Scientist: The target is a bacterial sulfurtransferase, or possibly one domain of it, and the binder is a 64-residue minibinder.

Target sequence: MAKTFMQMVQEAKAAVPGVRPVDAQRLFQENPDALLLEVRDAENIPADQKAPNMVNISLGSLPIRADLEVPEERRDIRLADRSRQVITTCGVGNLAAMGARLLKEMGFTNGSYMDGGMQGWKDAGLPTE

Starting binder: QRLDPKEIAEKLARLMTQFPATPEIRAEIEAVIQQAKEQGNPDVKFYEKAYKQYLREAEERAKQ

What is the site like?

Colleague: It is mostly loops. Target Ile77, Leu35 and Val55 offer hydrophobic surface among charged residues such as Glu72, Arg78, Asp81 and Arg84. Every structure and outcome here is a computed prediction, not a laboratory measurement.

Scientist: The starting binder has no reliable pose, so its Glu10 in helix 1 and Asp43 in a loop have no defined partners. Is p.Glu10Arg/p.Asp43Ser an upgrade for binding?

Colleague: Yes, a large predicted upgrade, and it becomes the current lead. Arg10 forms a salt bridge with target Asp81, and Ser43 hydrogen-bonds to target Glu72. Removing two acids near acidic partners plausibly relieves repulsion, though neither change can be credited alone.

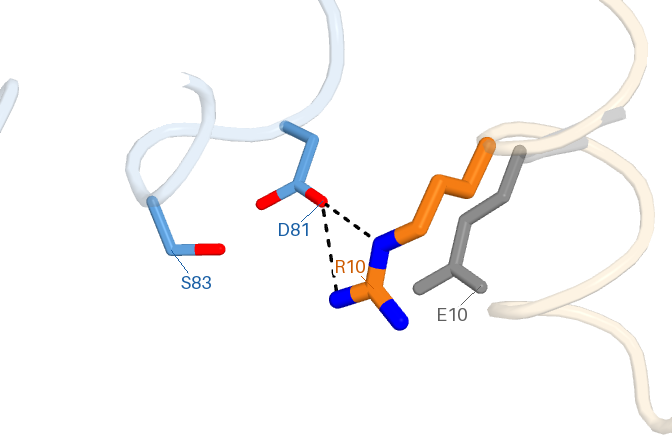
The p.Glu10Arg change beside target Asp81 and Ser83, with the old side chain gray, the new one orange and target residues blue. Throughout, dashed lines are the polar contacts of just the one model drawn; only those that persist from model to model count as bonds in the text.

Scientist: Binder Met16, in helix 1, only grazes target Ile77 and Arg78. Is p.Met16Glu worse at binding than the current lead?

Colleague: Yes, it is predicted to be far worse. The design has no dependable pose. Such light contacts hardly explain that, but a charge beside hydrophobic target Ile77 may be costly.

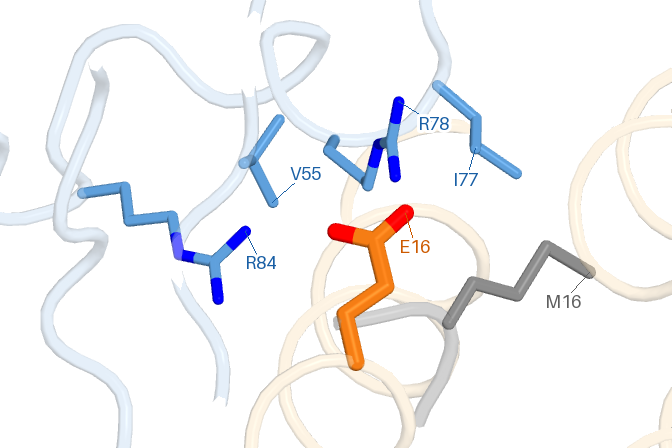
The p.Met16Glu variant laid onto the earlier design's pose, near target Val55, Ile77, Arg78 and Arg84.

Scientist: Binder Ala13, in helix 1, rests against target Arg78, and its backbone hydrogen-bonds to target Arg84. Does p.Ala13Asp outperform the current lead?

Colleague: No, it underperforms by a wide predicted margin. Asp13 meets target Ile77 and Arg78 and forms a salt bridge with Arg84, but lies close to the like charge of target Asp81. Binder Thr17 also loses its packing. Repulsion and crowding probably outweigh the new bridge.

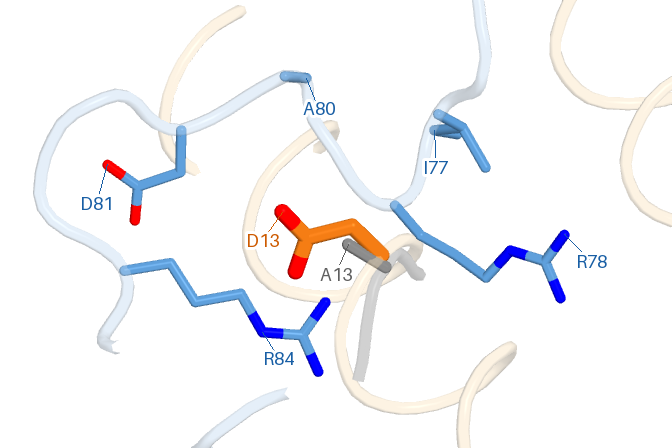
The p.Ala13Asp change among target Ile77, Arg78, Asp81 and Arg84.

Scientist: Binder Phe46, in helix 3, lies against target Glu72, Arg75 and Ile77. What does p.Phe46Gln do to binding?

Colleague: Predicted binding becomes weaker. Gln46 keeps target Glu72 and Ile77 but loses Arg75, and binder Met16 replaces Leu12 against target Ile77. The broad aromatic ring seems to cover this patch better than a flexible amide.

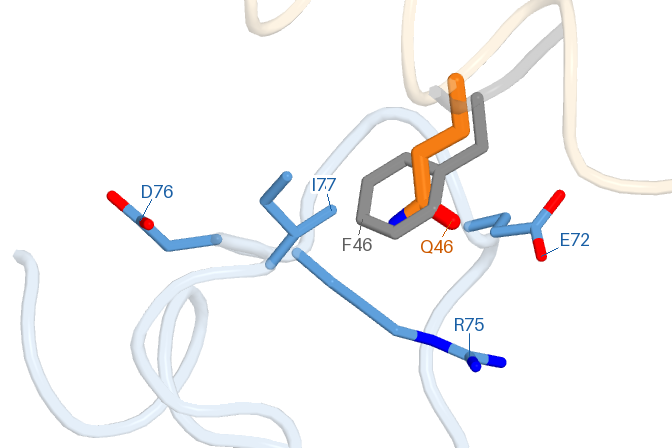
The p.Phe46Gln change beside target Glu72, Arg75 and Ile77.

Scientist: Binder Thr17, a turn beyond Ala13, touches target Leu35, Val55 and Arg78, and both residues hydrogen-bond to target Arg84. Is p.Ala13Asp/p.Thr17Gln expected to keep, gain or lose binding?

Colleague: It is expected to lose a great deal. No reliable pose emerges. Asp13 is already very damaging alone, so I can only say that Gln17 fails to rescue it.

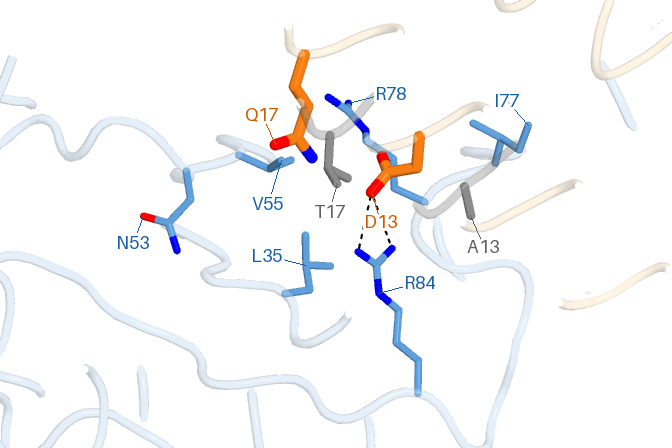
The p.Ala13Asp/p.Thr17Gln changes near target Leu35, Val55, Arg78 and Arg84.

Scientist: Take binder Thr17 alone, with that same packing and hydrogen bond. Is p.Thr17Asp an upgrade?

Colleague: No, it's a predicted downgrade. Asp17 keeps target Leu35 and forms a salt bridge with Arg84, but gives up Val55 and Arg78. Several polar contacts rearrange nearby. Threonine's methyl group probably suits this partly hydrophobic spot better than a carboxylate does.

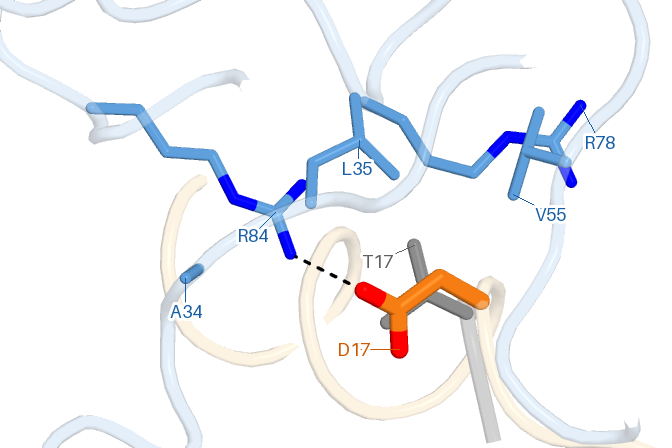
The p.Thr17Asp change beside target Leu35, Val55, Arg78 and Arg84.

Scientist: Return to binder Ala13, next to target Arg78 and Arg84. Is p.Ala13Thr worse at binding than the current lead?

Colleague: Yes, far worse in the prediction. Yet Thr13 touches target Ile77, Arg78 and Arg84 and hydrogen-bonds to the Ile77 backbone, so the contacts don't explain it. Since neutral threonine suffers as aspartate does, I suspect there is little room here.

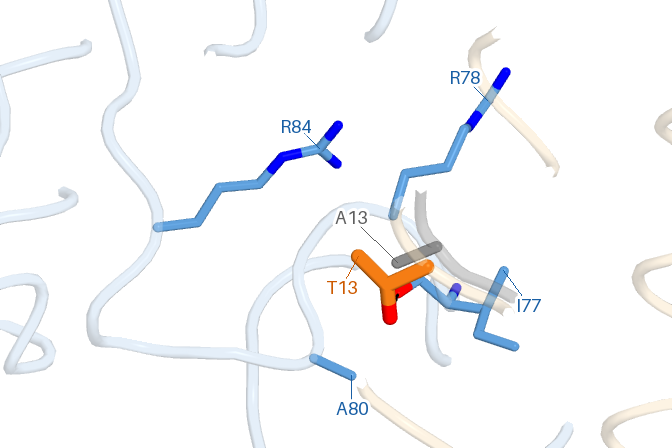
The p.Ala13Thr change among target Ile77, Arg78, Ala80 and Arg84.

Scientist: Binder Arg61, in helix 3, hydrogen-bonds to the backbone of target Met54 and pairs with target Glu129. With Ala13 also replaced, does p.Ala13Gln/p.Arg61Ile outperform the current lead?

Colleague: No, it is predicted to underperform badly. The binder cannot be placed with confidence. Glutamine may crowd position 13, and isoleucine cannot make arginine's polar contacts, but their effects aren't separable.

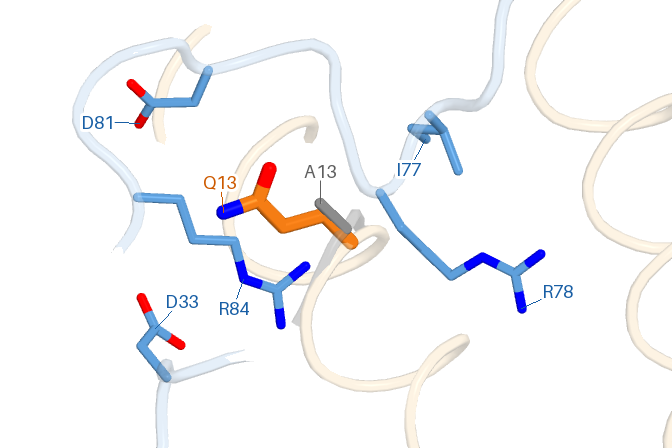
The p.Ala13Gln change near target Ile77, Arg78, Asp81 and Arg84.

Scientist: Binder Ser43 hydrogen-bonds to target Glu72, while binder Glu57, in helix 3, forms a salt bridge with target Arg78. What follows from p.Ser43Arg/p.Glu57Trp?

Colleague: Modelled binding becomes much weaker. Arg43 forms a salt bridge with target Glu72 but approaches the positive Arg75 there. Trp57 merely leans on target Arg78. The repulsion, the lost charge pair or both could be responsible.

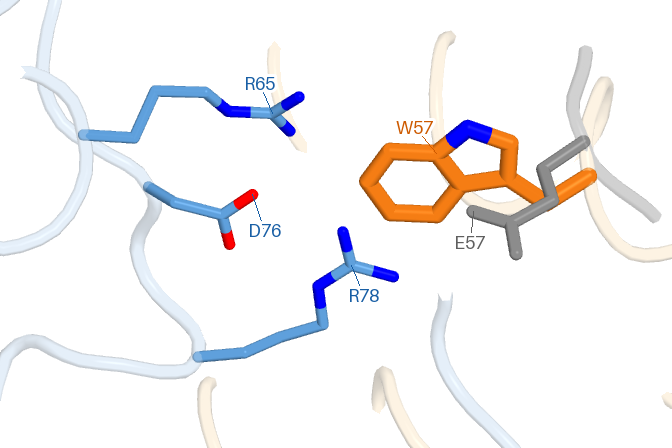
The p.Glu57Trp change beside target Arg65, Asp76 and Arg78.

Scientist: Binder Ala13 meets target Arg78, and binder Phe46 covers target Glu72, Arg75 and Ile77. Should p.Ala13Gln/p.Phe46Arg keep, gain or lose binding?

Colleague: It is expected to lose heavily. There is no trustworthy pose to inspect. Both positions also fare poorly with other single replacements, so crowding at 13 and losing the ring at 46 may each contribute.

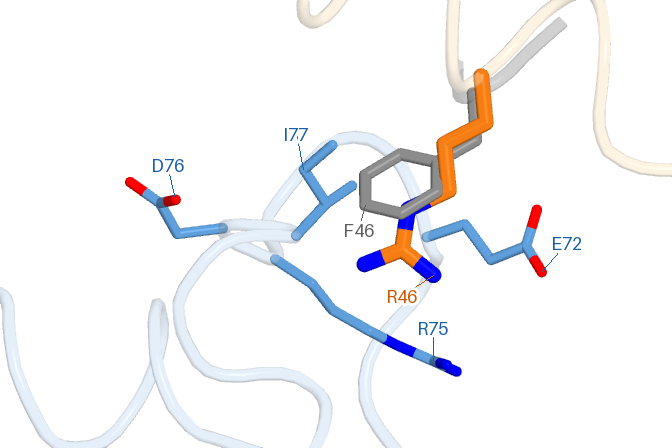
The p.Phe46Arg change near target Glu72, Arg75 and Ile77.

Scientist: Binder Ala50, in helix 3, sits against target Ile77. Is p.Ala50Ser an upgrade?

Colleague: Yes, it's a predicted upgrade, and Ser50 joins the current lead. It still sits against target Ile77, with no new contact to explain the gain. Serine stays small, and its hydroxyl may suit the polar surroundings, but that is conjecture.

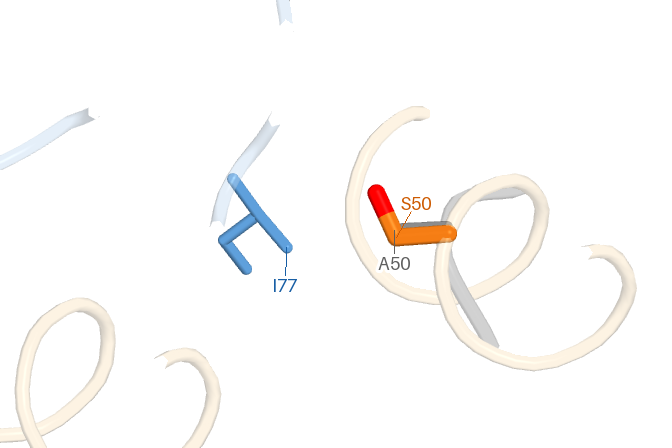
The p.Ala50Ser change beside target Ile77.

Scientist: Binder Ala13 and Glu57 both engage target Arg78, through packing and charge respectively. Is p.Ala13Glu/p.Glu57Ile worse than the current lead?

Colleague: Yes, its computed binding is far worse. The pose becomes uncertain. Isoleucine cannot keep the salt bridge, and glutamate probably brings both bulk and negative charge near target Asp81. Either could do the harm.

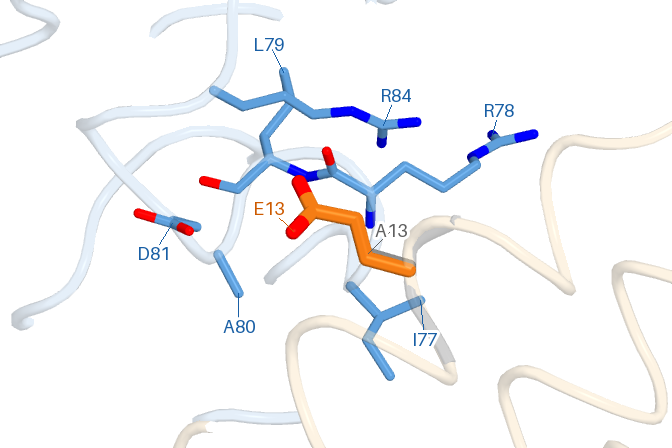
The p.Ala13Glu change, with the variant laid onto the earlier design's pose, near target Arg78, Asp81 and Arg84.

Scientist: Binder Phe19, in a loop, hydrogen-bonds through its backbone to target Asn53, and binder Glu57 still pairs with target Arg78. Does p.Phe19Ala/p.Glu57Arg outperform the current lead?

Colleague: No, it falls far behind in the prediction. Ala19 keeps the backbone bond, but Arg57 puts a positive charge beside target Arg78, and binder Thr17 loses its packing. Charge reversal is a plausible cause, though removing the ring may also matter.

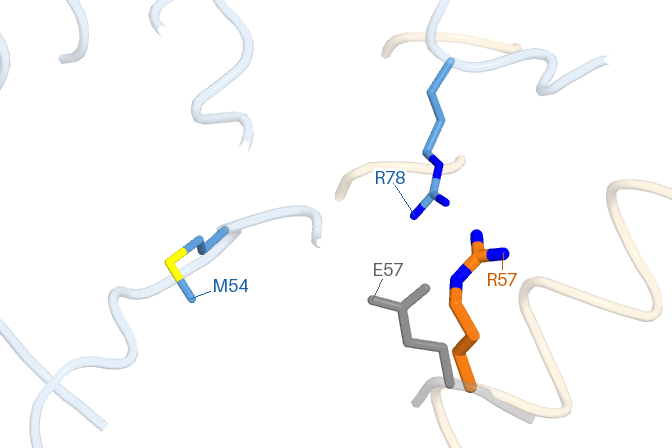
The p.Glu57Arg change beside target Met54 and Arg78.

Scientist: Binder Ala9, in helix 1, just reaches target Ile77, and binder Lys49, in helix 3, hydrogen-bonds to the backbone of target Glu73. What consequence does p.Ala9Leu/p.Lys49Ile have?

Colleague: Predicted binding becomes stronger, and both changes enter the current lead. Leu9 nestles against target Ile77 and Ala80, and Ile49 against target Glu73. Binder Phe46 now reaches target Ala80, while binder Arg10 and the Met16 backbone gain hydrogen bonds to target Ser83 and Arg78, respectively. Binder Ala13 and Thr17 lose some contacts. Fuller hydrophobic coverage probably helps, but the credit belongs to the pair.

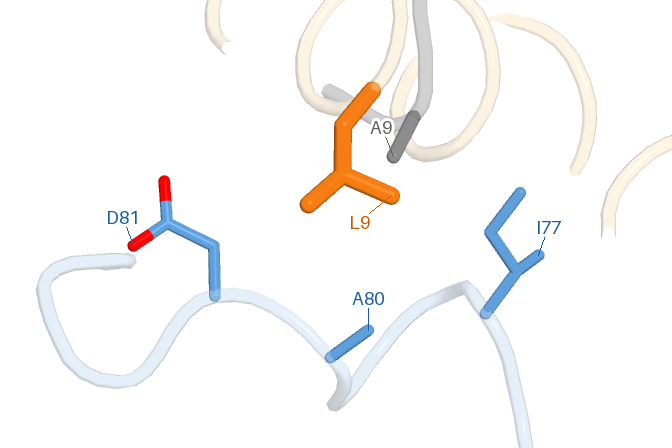
The p.Ala9Leu change beside target Ile77, Ala80 and Asp81.

Scientist: Binder Met16 now has that backbone bond, and binder Arg61 bonds to the backbone of target Met54. Would p.Met16Glu/p.Arg61Val keep, gain or lose binding?

Colleague: A large loss is predicted. Glu16 keeps the bond and lies against target Arg78, but Val61 finds no lasting partner, and binder Arg10 lets go of target Ser83. This fits the earlier penalty for Glu16, perhaps compounded by losing Arg61.

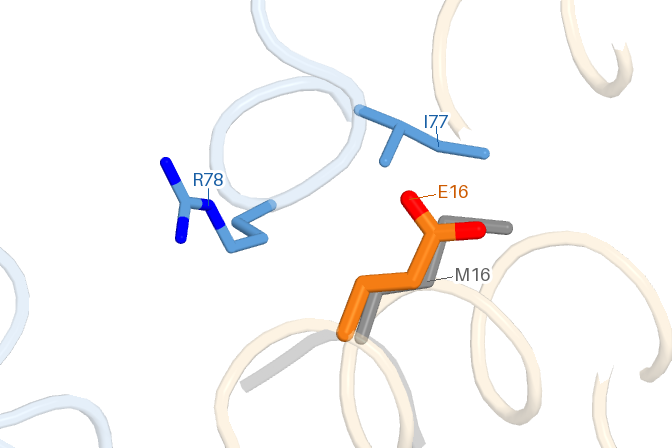
The p.Met16Glu change beside target Ile77 and Arg78.

Scientist: Binder Leu9 covers target Ile77 and Ala80, and binder Arg10 holds target Asp81 and Ser83. Is p.Leu9Phe/p.Arg10Lys an upgrade?

Colleague: No, it's a predicted downgrade. Phe9 keeps leucine's partners, but Lys10 loses both of arginine's and only brushes target Asp33. Arginine's reach and multiple hydrogen-bond donors may matter beyond its charge, although Phe9 could share the blame.

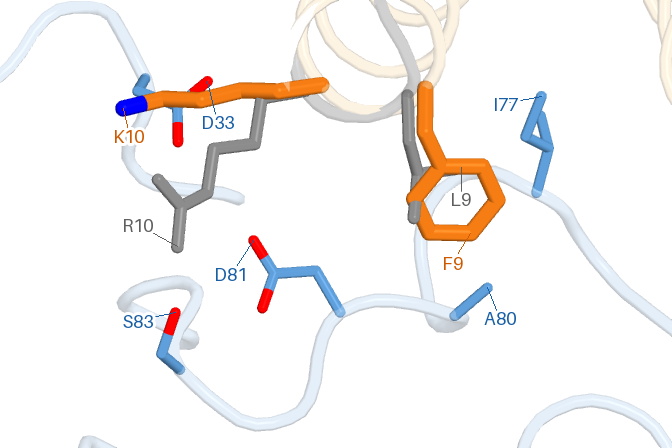
The p.Leu9Phe/p.Arg10Lys changes near target Asp33, Ile77, Ala80, Asp81 and Ser83.

Scientist: Binder Leu12, in helix 1, joins Leu9 against target Ile77. Is p.Leu9Phe/p.Leu12Tyr worse at binding than the current lead?

Colleague: Yes, far worse as modelled. Both rings keep the leucines' partners, and extra packing appears elsewhere, but binder Thr17 loses its hydrogen bond to target Arg84. The added bulk may shift helix 1 into a poorer fit.

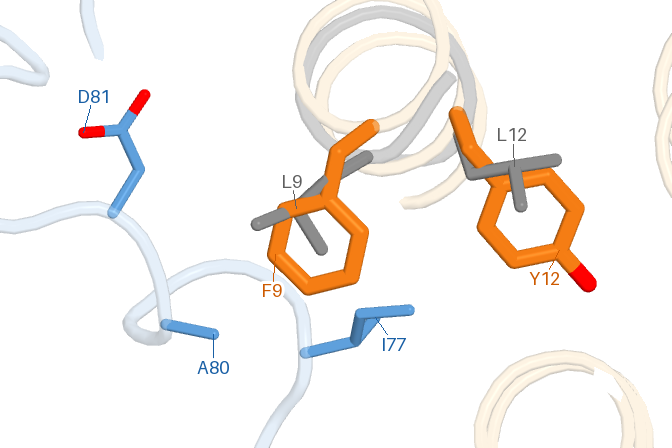
The p.Leu9Phe/p.Leu12Tyr changes beside target Ile77, Ala80 and Asp81.

Scientist: Binder Met16 bonds through its backbone to target Arg78, and binder Gln18, in a loop, skims target Asn53. Does p.Met16Phe/p.Gln18Leu outperform the current lead?

Colleague: No, it is predicted to underperform. Phe16 keeps the bond and adds packing against target Ile77 and Arg78, while Leu18 stays peripheral. Binder Thr17 again loses its bond to target Arg84, which may offset the added contacts.

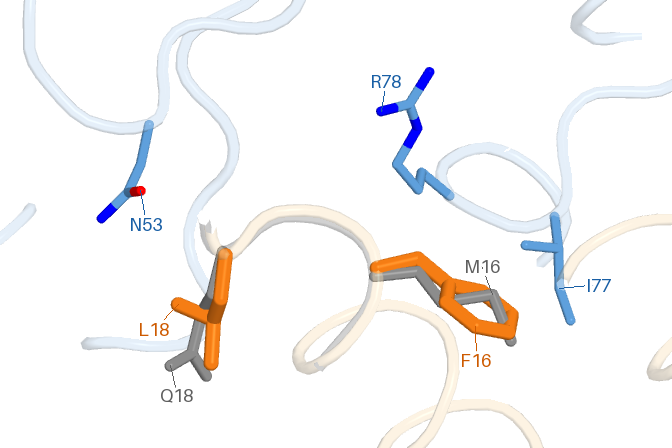
The p.Met16Phe/p.Gln18Leu changes near target Asn53, Ile77 and Arg78.

Scientist: Binder Ala13 now only lightly meets target Ile77, Arg78 and Arg84, a turn from Met16 and its backbone bond. What does p.Ala13Gln/p.Met16Leu do to binding?

Colleague: Predicted binding becomes weaker. Gln13 rests on target Arg84 and Leu16 on target Ile77, but the backbone bond to target Arg78 is gone. A larger residue at 13 may nudge the helix, though leucine's part is unresolved.

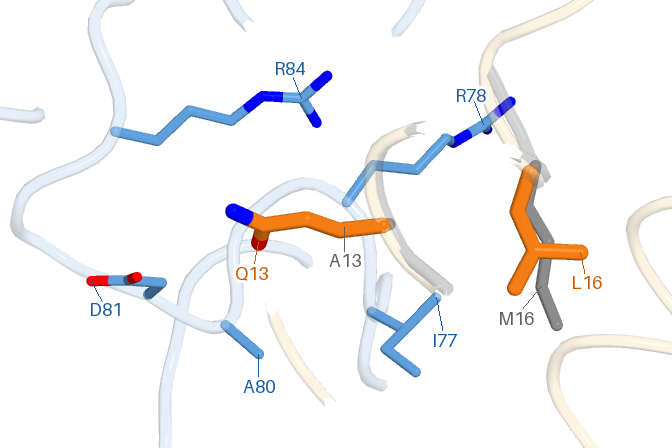
The p.Ala13Gln/p.Met16Leu changes among target Ile77, Arg78 and Arg84.

Scientist: Which design comes out best overall?

Colleague: The one carrying p.Ala9Leu/p.Glu10Arg/p.Asp43Ser/p.Lys49Ile/p.Ala50Ser. It is predicted to bind far better than the start, with a confidently modelled interface.

Its sequence: QRLDPKEILRKLARLMTQFPATPEIRAEIEAVIQQAKEQGNPSVKFYEISYKQYLREAEERAKQ

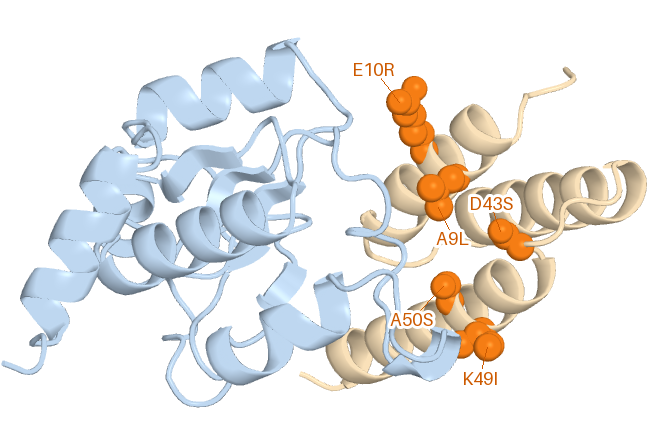
The whole final complex, with the target pale blue, the binder pale orange and side chains that differ from the start as orange spheres.

Scientist: So what does this target want from a binder?

Colleague: The predictions favor enclosing target Ile77 from helices 1 and 3, with binder Leu9 and Leu12, aromatic Phe46 and Tyr47, and a small Ser50. Beside these, binder Ile49 and Gln53 engage target Glu73.

Around that patch they favor matched charges: binder Arg10 with target Asp81, binder Arg14 with target Asp33, and binder Glu57 with target Arg78. They also favor neutral serine at binder position 43, and keeping Met16, Thr17 and Arg61 with their hydrogen bonds. Several of these preferences rest only on paired changes.

They disfavor every tested replacement for binder Ala13, acids at 16 or 17, losing the ring at 46, aromatic rings at both 9 and 12, and designs that give up the acid at 57. An extra contact or salt bridge seldom seems to repay disturbing the fit around it.